User: Here is the target, a bacterial EthD domain-containing protein: MLKFMVVVYRRADLTPEQFRRHFEQVHGPLAKKLPGLRRYVQNYVGADSSRESPGWDAIVELYFDDRAAMEAAWESAEGAASDADLPEFADMARTTWSVVEEVGVLP

And here is the starting nanobody: QVQLVESGGGMVQPGGSLRLSCAASGFTVSDYWMSWVRRAPGKGPEWVSDIAGYNGITYYADSVKGRFTISRDNAKNTLYLQMNSLKPEDTALYYCVKYFLFLPPEGWSWGQGTQVTVSS

Structure prediction before any mutation:
């Protein structure tokens, strides 16, 4: 299982509500169509009155069987449609991504 | 098979114009981010212009704004770069690129390039 993560920053001209509505209701349906995608999770900054904003607005987790499956997803028409939608809600200058190594410290 | 074939390069004098074409096969150009990237002698790749697949919005490097225009003809599945007011610093090998956000450049689809030479 290979994990890919995207640290998403909201476009400056959107409210958090506009960002979440688009991401959840428009982008999510596009992204879940990726071939070979095993799990897709959108993690939004939650309510926490004891902390200042972390700067980022959401973290996305995507799971694939291996690197070949992940790359095939990016190359697909579904991948292109998902990528083309990102600028509708994400600040593309600040948003970052990577394959990550998941270490289960507590199984 | 994905193929990108650039054409329309050549030699021109400063102030001249050229139109580059990129004939695409194996995919629909309007579904993808398409880019022009250039490589001057002895230099690394320099991004020139993009056209976004889904909404057709265009983007330009500061060095070419107002002089270059990216476009596409969906019926011909072809990408274009209109280059006006050419300068010697525009001399480069110009590549048509099918861009993938989450892949490194080695994973993108590149044409073989077309040479543009601007000299007096």
């Amino acid at each position: 299982m290979l994990k890919f993560m995207v640290v998403v920053y909201r476009r400056a001209d959107l409210t958090p509500e506009q960002f979440r509505r688009h991401f959840e209701q428009v982008h999510g349906p596009l992204a879940k169509k990726l071939p070979g995608l095993r799990r897709y999770v959108q993690n939004y900054v939650g309510a926490d009155s004891s902390r200042e904003s972390p700067g980022w607005d959401a973290i996305v987790e995507l799971y694939f069987d291996d690197r070949a499956a992940m790359e095939a997803a990016w190359e697909s028409a579904e991948g292109a449609a998902s990528d083309a939608d990102l600028p509708e809600f994400a600040d593309m200058a600040r948003t970052t991504w990577s394959v990550v190594e998941e270490v289960g410290v507590l199984p | 098979q994905v193929q990108l074939v650039e054409s329309g390069g050549g030699m021109v004098q400063p102030g001249g114009s050229l139109r580059l074409s990129c004939a695409a096969s194996g995919f629909t150009v309007s579904d993808y981010w398409m880019s022009w990237v250039r490589r001057a002698p002895g230099k690394g790749p320099e991004w020139v212009s993009d056209i976004a697949g889904y909404n057709g919005i265009t983007y330009y490097a500061d060095s070419v704004k107002g002089r270059f225009t990216i476009s596409r003809d969906n019926a011909k599945n072809t990408l274009y770069l209109q280059m006006n007011s050419l300068k010697p610093e525009d001399t480069a090998l110009y590549y048509c690129v099918k861009y993938f956000l989450f892949l490194p450049p080695e994973g993108w689809s590149w044409g073989q390039g077309t040479q543009v030479t601007v000299s007096s």

Where do they meet?

Model: The nanobody's CDR3 lies against target helix residues, including Glu71, Trp74, Glu75, Asp83 and Leu86, and reaches Phe4, Val6 and Trp97 on the strands and Met92 in a loop. CDR1 touches target Ala80. Numbering is sequential along each chain and follows no antibody scheme. All structures and binding effects described here are computed, not measured.

User: What does Y32N do to the binder?

Model: Tyr32, in CDR1, rests against target Ala80. Replacing it with asparagine is predicted to weaken binding. The mutant has no reliable modelled pose, so its contacts are unknown, but a short amide may cover the alanine less well than a ring.

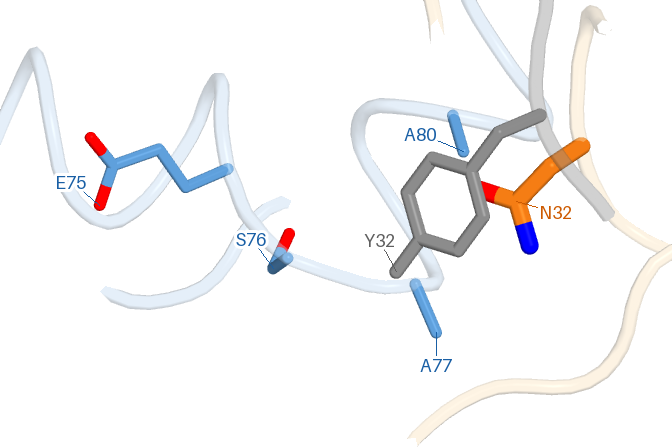
Y32N near target Glu75, Ser76, Ala77 and Ala80, with the old side chain gray, the new one orange and target residues blue. Here and below, any dashes link polar atoms that lie close in one sampled model; the text goes by what most predictions agree on, which may be fewer bonds.

User: What about F102W, in CDR3?

Model: Binder Phe102 sits among target Phe4, Val6, Trp74, Asp83, Leu86 and Trp97. The mutant is predicted to bind more weakly and cannot be placed with confidence. Tryptophan's double ring may be too large for this mostly hydrophobic pocket.

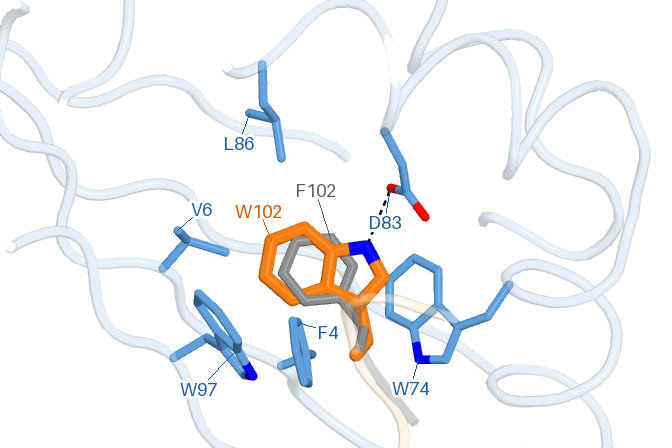
F102W among target Phe4, Val6, Trp74, Asp83, Leu86 and Trp97.

User: And L101I, next door?

Model: Binder Leu101 touches target Asp83, Met92 and Trp97. Predicted binding is about the same with isoleucine, so the parent sequence stays. Ile101 keeps those partners, adds target Leu86 and hydrogen-bonds to Asp83 through its own backbone. Binder Trp33 and Asn55 gain hydrogen bonds to the target's Asp83 backbone and Glu88, respectively, while binder Phe102 loses Asp83. The similarly sized side chains seem interchangeable here.

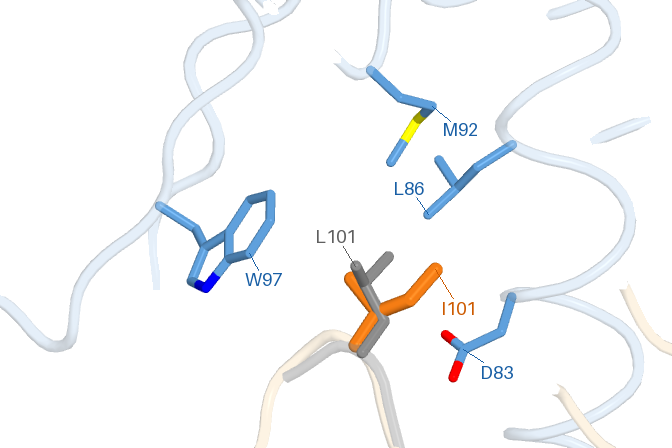
L101I beside target Asp83, Leu86, Met92 and Trp97.

User: How does Y32R fare?

Model: This swaps the ring on target Ala80 for a long, positively charged side chain, and it is expected to hurt. No dependable pose emerges. As with asparagine, a polar replacement may be a poor match for alanine's methyl group.

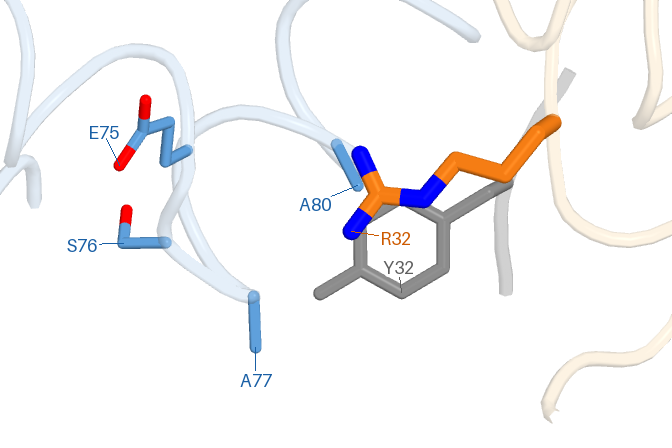
Y32R near target Glu75, Ser76, Ala77 and Ala80.

User: What happens with Y54K, in CDR2?

Model: Binder Tyr54 only grazes target Ala84 and Asp85. Lysine is predicted to strengthen binding, and this mutant becomes the parent sequence. Lys54 itself just brushes target Ala81, Ala84 and Glu88. Elsewhere, binder Trp33 gains a hydrogen bond to the target's Asp83 backbone, and binder Trp33 and Tyr59 settle against target Met92, though Phe102 loses its Asp83 contact. A positive charge plausibly suits this acidic stretch, and removing the ring may let neighbouring residues sit closer.

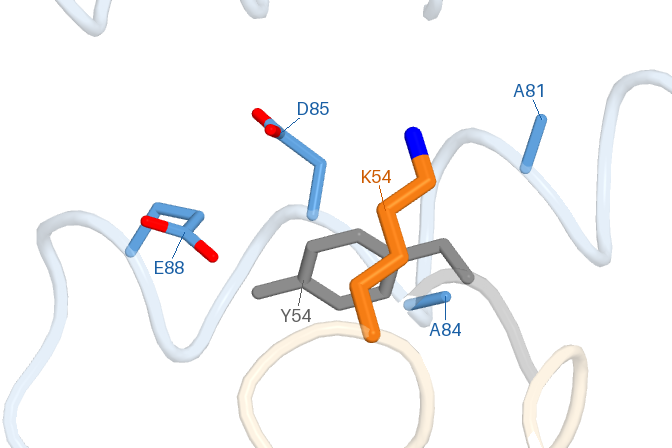
Y54K beside target Ala81, Ala84, Asp85 and Glu88.

User: What does F102G do on that background?

Model: Binder Phe102 now contacts target Phe4, Val6, Trp74, Leu86 and Trp97. With glycine, the nanobody is predicted to bind far worse. Its pose is uncertain, but removing the side chain presumably leaves the hydrophobic pocket empty.

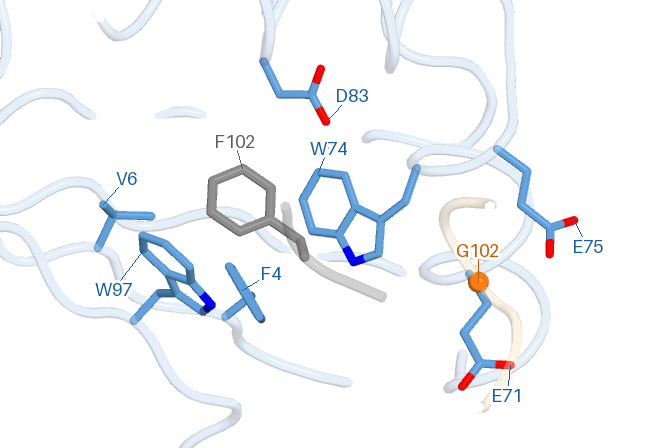
F102G laid onto the parent sequence's pose, with target Phe4, Val6, Glu71, Trp74, Glu75, Asp83 and Trp97.

User: And Y59N?

Model: Tyr59, in CDR2, leans on target Met92. This mutation is predicted to weaken binding. Asn59 makes no lasting contact with the target, probably because it is too short and polar to replace an aromatic ring against methionine.

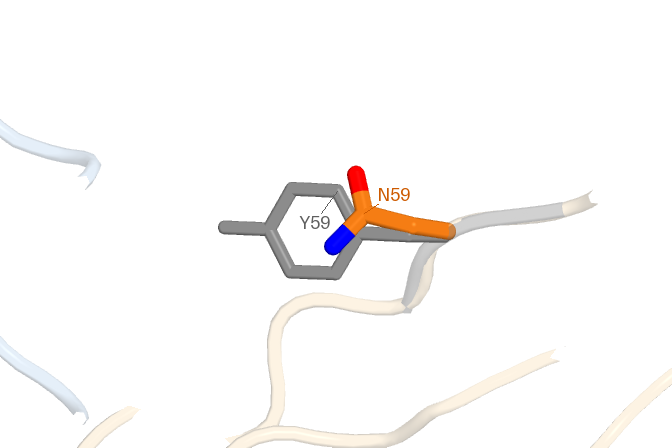
Y59N with the old binder laid onto the new pose, where no target residue is close enough to be drawn.

User: What about F102W with Lys54 present?

Model: The phenylalanine being replaced lies against target Phe4, Val6, Trp74, Leu86 and Trp97. Here tryptophan is expected to hurt greatly, again with no trustworthy pose. Together with the glycine result, this suggests a pocket that needs filling but has little room beyond a single ring.

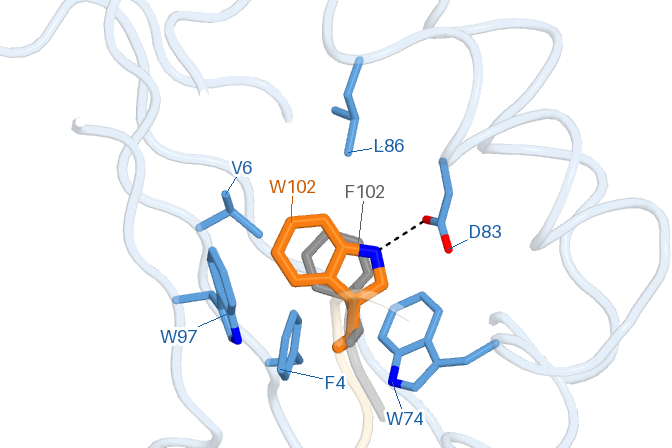
F102W surrounded by target Phe4, Val6, Trp74, Asp83, Leu86 and Trp97.

User: How about Y59I?

Model: This puts a branched hydrophobic side chain in place of the tyrosine on target Met92. The mutant is predicted to bind much more weakly. Ile59 touches target Pro87 instead. Binder Trp33 loses Met92 and its hydrogen bond to the target's Asp83 backbone. It and binder Ala52 now meet target Ala84, whose backbone hydrogen-bonds to binder Asn55. Hydrophobicity alone seems insufficient: both replacements for Tyr59 lose Met92, so its ring may help hold this side of the nanobody in position.

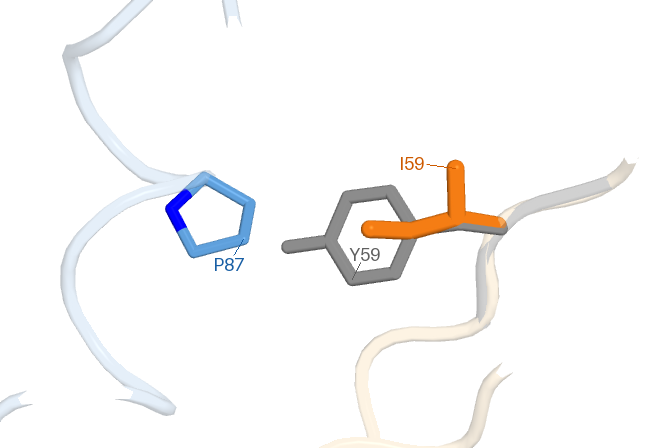
Y59I beside target Pro87, with the old binder laid onto the new pose.

User: What does W33Y do?

Model: Trp33, in CDR1, lies against target Asp83, Pro87 and Met92 and hydrogen-bonds to the Asp83 backbone. Tyrosine is predicted to weaken binding sharply. The mutant's placement is unresolved, but tyrosine probably cannot reproduce both the indole's broad face and the position of its hydrogen-bond donor.

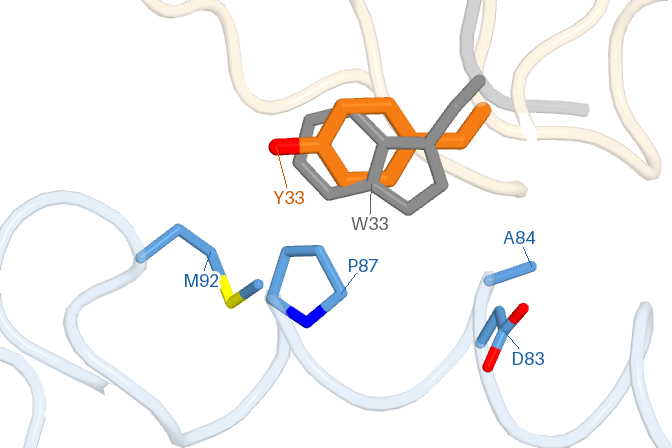
W33Y beside target Asp83, Ala84, Pro87 and Met92.

User: And N55G?

Model: Asn55, in CDR2, makes only glancing contact with target Pro87 and Glu88. Glycine is expected to help, so it joins Lys54 in the parent sequence. Gly55 scarcely reaches Glu88, while binder Leu101 gains contact with target Leu86. The local contacts do not explain the gain, though glycine may let the loop turn with less strain.

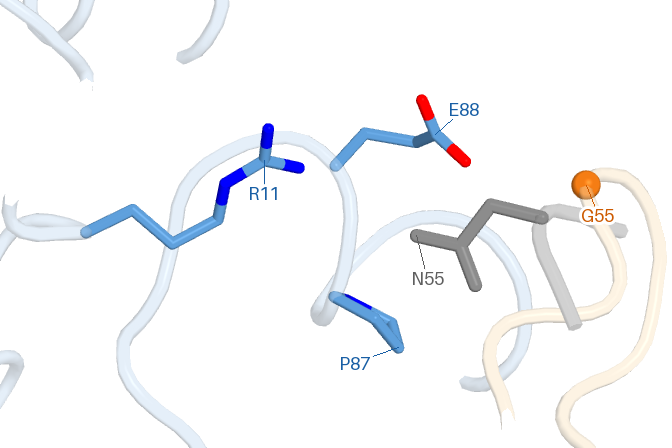
N55G near target Arg11, Pro87 and Glu88.

User: What is the effect of Y32Q?

Model: Binder Tyr32 still rests on target Ala80, and the glutamine mutant is predicted to bind worse. Gln32 only skims target Ala80 and Ala84. The binder's backbone gains hydrogen bonds, from Gly53 to the target's Ala84 backbone and from Lys54 and Gly55 to target Glu88. However, binder Lys54, Phe100 and Leu101 lose their packing against target Ala84, Trp74 and Leu86, respectively. The new bonds apparently do not repay that loss, and asparagine, arginine and glutamine all point to a preference for the ring.

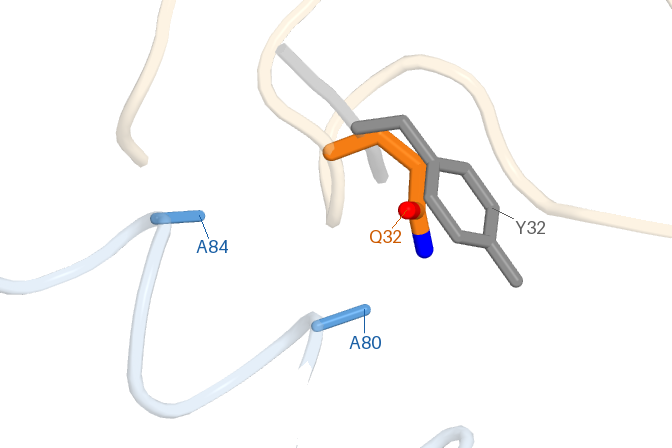
Y32Q beside target Ala80 and Ala84.

User: What about I57Y?

Model: Ile57, in CDR2, touches target Pro87. With tyrosine, the nanobody is predicted to bind more tightly, and the mutation is carried into the parent sequence. Tyr57 keeps Pro87, lies against target Glu88, and hydrogen-bonds to target Arg11 and Glu88. The likely advantage is that its ring covers the proline while its hydroxyl can engage charged neighbours, which isoleucine's side chain cannot do.

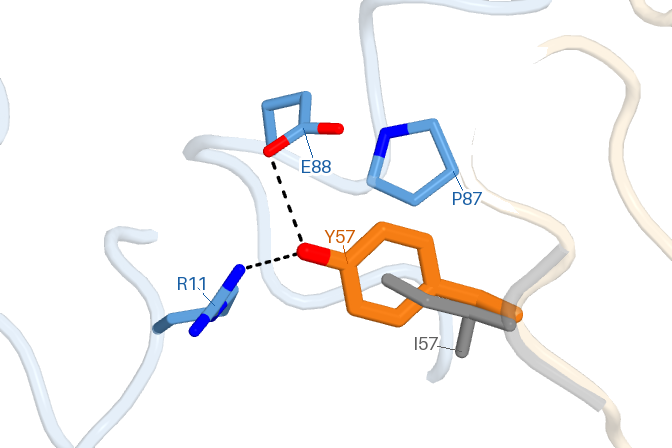
I57Y beside target Arg11, Pro87 and Glu88.

User: How does L101F compare with that parent sequence?

Model: Binder Leu101 contacts target Asp83, Met92 and Trp97, and its backbone hydrogen-bonds to Asp83. Phenylalanine is expected to hurt. Phe101 makes backbone hydrogen bonds to target Asp83 and Trp97 and presses against Leu86, Met92, Thr95 and Trp97, but no longer against Asp83. Binder Lys54 also gains target Glu88, and Phe102 gains target Leu86. These added contacts do not account for the result; the ring may simply be too bulky or rigid.

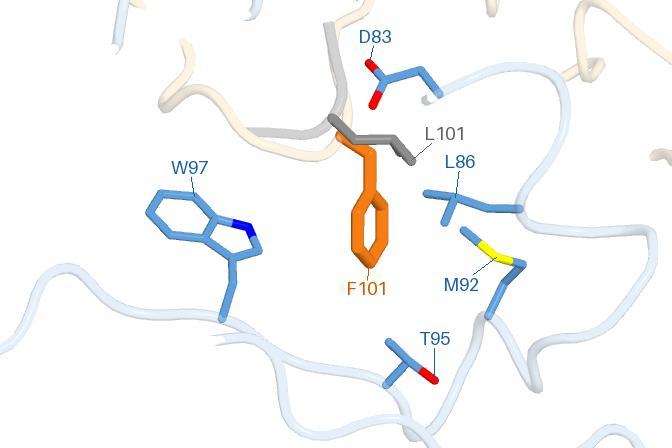
L101F among target Asp83, Leu86, Met92, Thr95 and Trp97.

User: And L101Y?

Model: This replaces the same leucine, which touches target Asp83, Met92 and Trp97. The mutant is predicted to bind more weakly. Tyr101 keeps those partners and adds target Leu86, but loses the backbone hydrogen bond to Asp83. Binder Phe102 gains target Asp83 and Leu86, while binder Phe100 loses target Trp74. As with phenylalanine, an aromatic ring probably fits this space awkwardly.

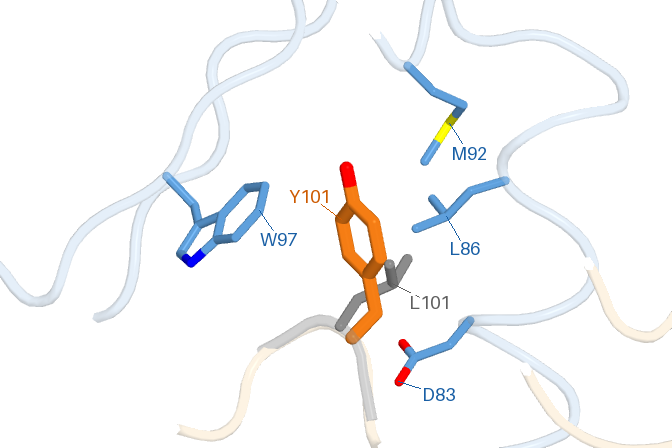
L101Y beside target Asp83, Leu86, Met92 and Trp97.

User: What does L101I do in the current parent sequence?

Model: Binder Leu101 again starts against target Asp83, Met92 and Trp97, with its backbone bonded to Asp83. Isoleucine is predicted to leave binding essentially unchanged, so leucine stays. Ile101 retains all of those interactions, and both it and binder Phe102 gain target Leu86. Aliphatic character and size seem to matter more here than where the side chain branches.

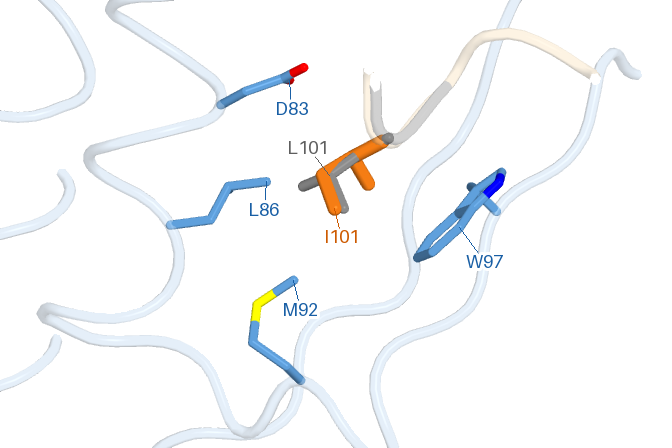
L101I among target Asp83, Leu86, Met92 and Trp97.

User: Which design comes out best overall?

Model: The one carrying Y54K, N55G and I57Y, which is predicted to bind far better than the start and has a confidently modelled interface. Its sequence is: QVQLVESGGGMVQPGGSLRLSCAASGFTVSDYWMSWVRRAPGKGPEWVSDIAGKGGYTYYADSVKGRFTISRDNAKNTLYLQMNSLKPEDTALYYCVKYFLFLPPEGWSWGQGTQVTVSS

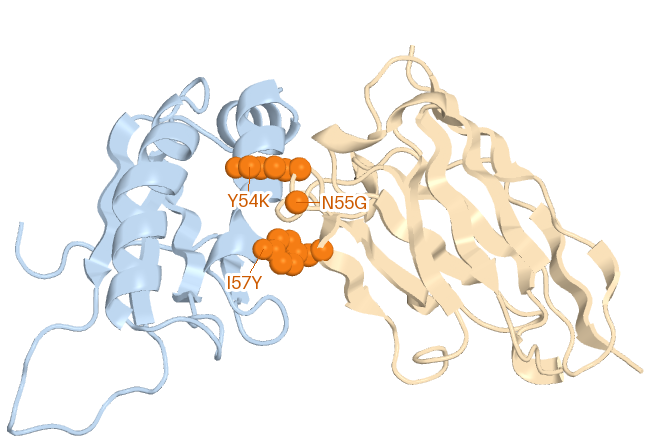
The whole final complex, with the target pale blue, the binder pale orange and the side chains that differ from the start as orange spheres.

User: So what does this target want from a binder?

Model: The predictions favor a hydrophobic CDR3 with closely matched side-chain sizes. Binder Phe102 fills the pocket formed by target Phe4, Val6, Trp74 and Trp97, while leucine or isoleucine at 101 meets target Asp83, Met92 and Trp97. Binder Phe100 and Leu103 cover target Trp74 and Glu75, although no mutation tests them.

Around that core, they favor aromatic residues in the binder: Tyr32 on target Ala80, Trp33 bonded to the target's Asp83 backbone, Tyr59 on target Met92, and Tyr57 linking target Arg11, Pro87 and Glu88. CDR2 also does better with glycine at 55 and lysine at 54, which in the final model rests on target Ala84 and forms a salt bridge with target Asp85.

They disfavor glycine or tryptophan at binder position 102, aromatic rings at 101, tyrosine at 33, and giving up the rings at 32 or 59. Extra contacts alone are a poor guide, since several mutants gain them and are still predicted to bind worse.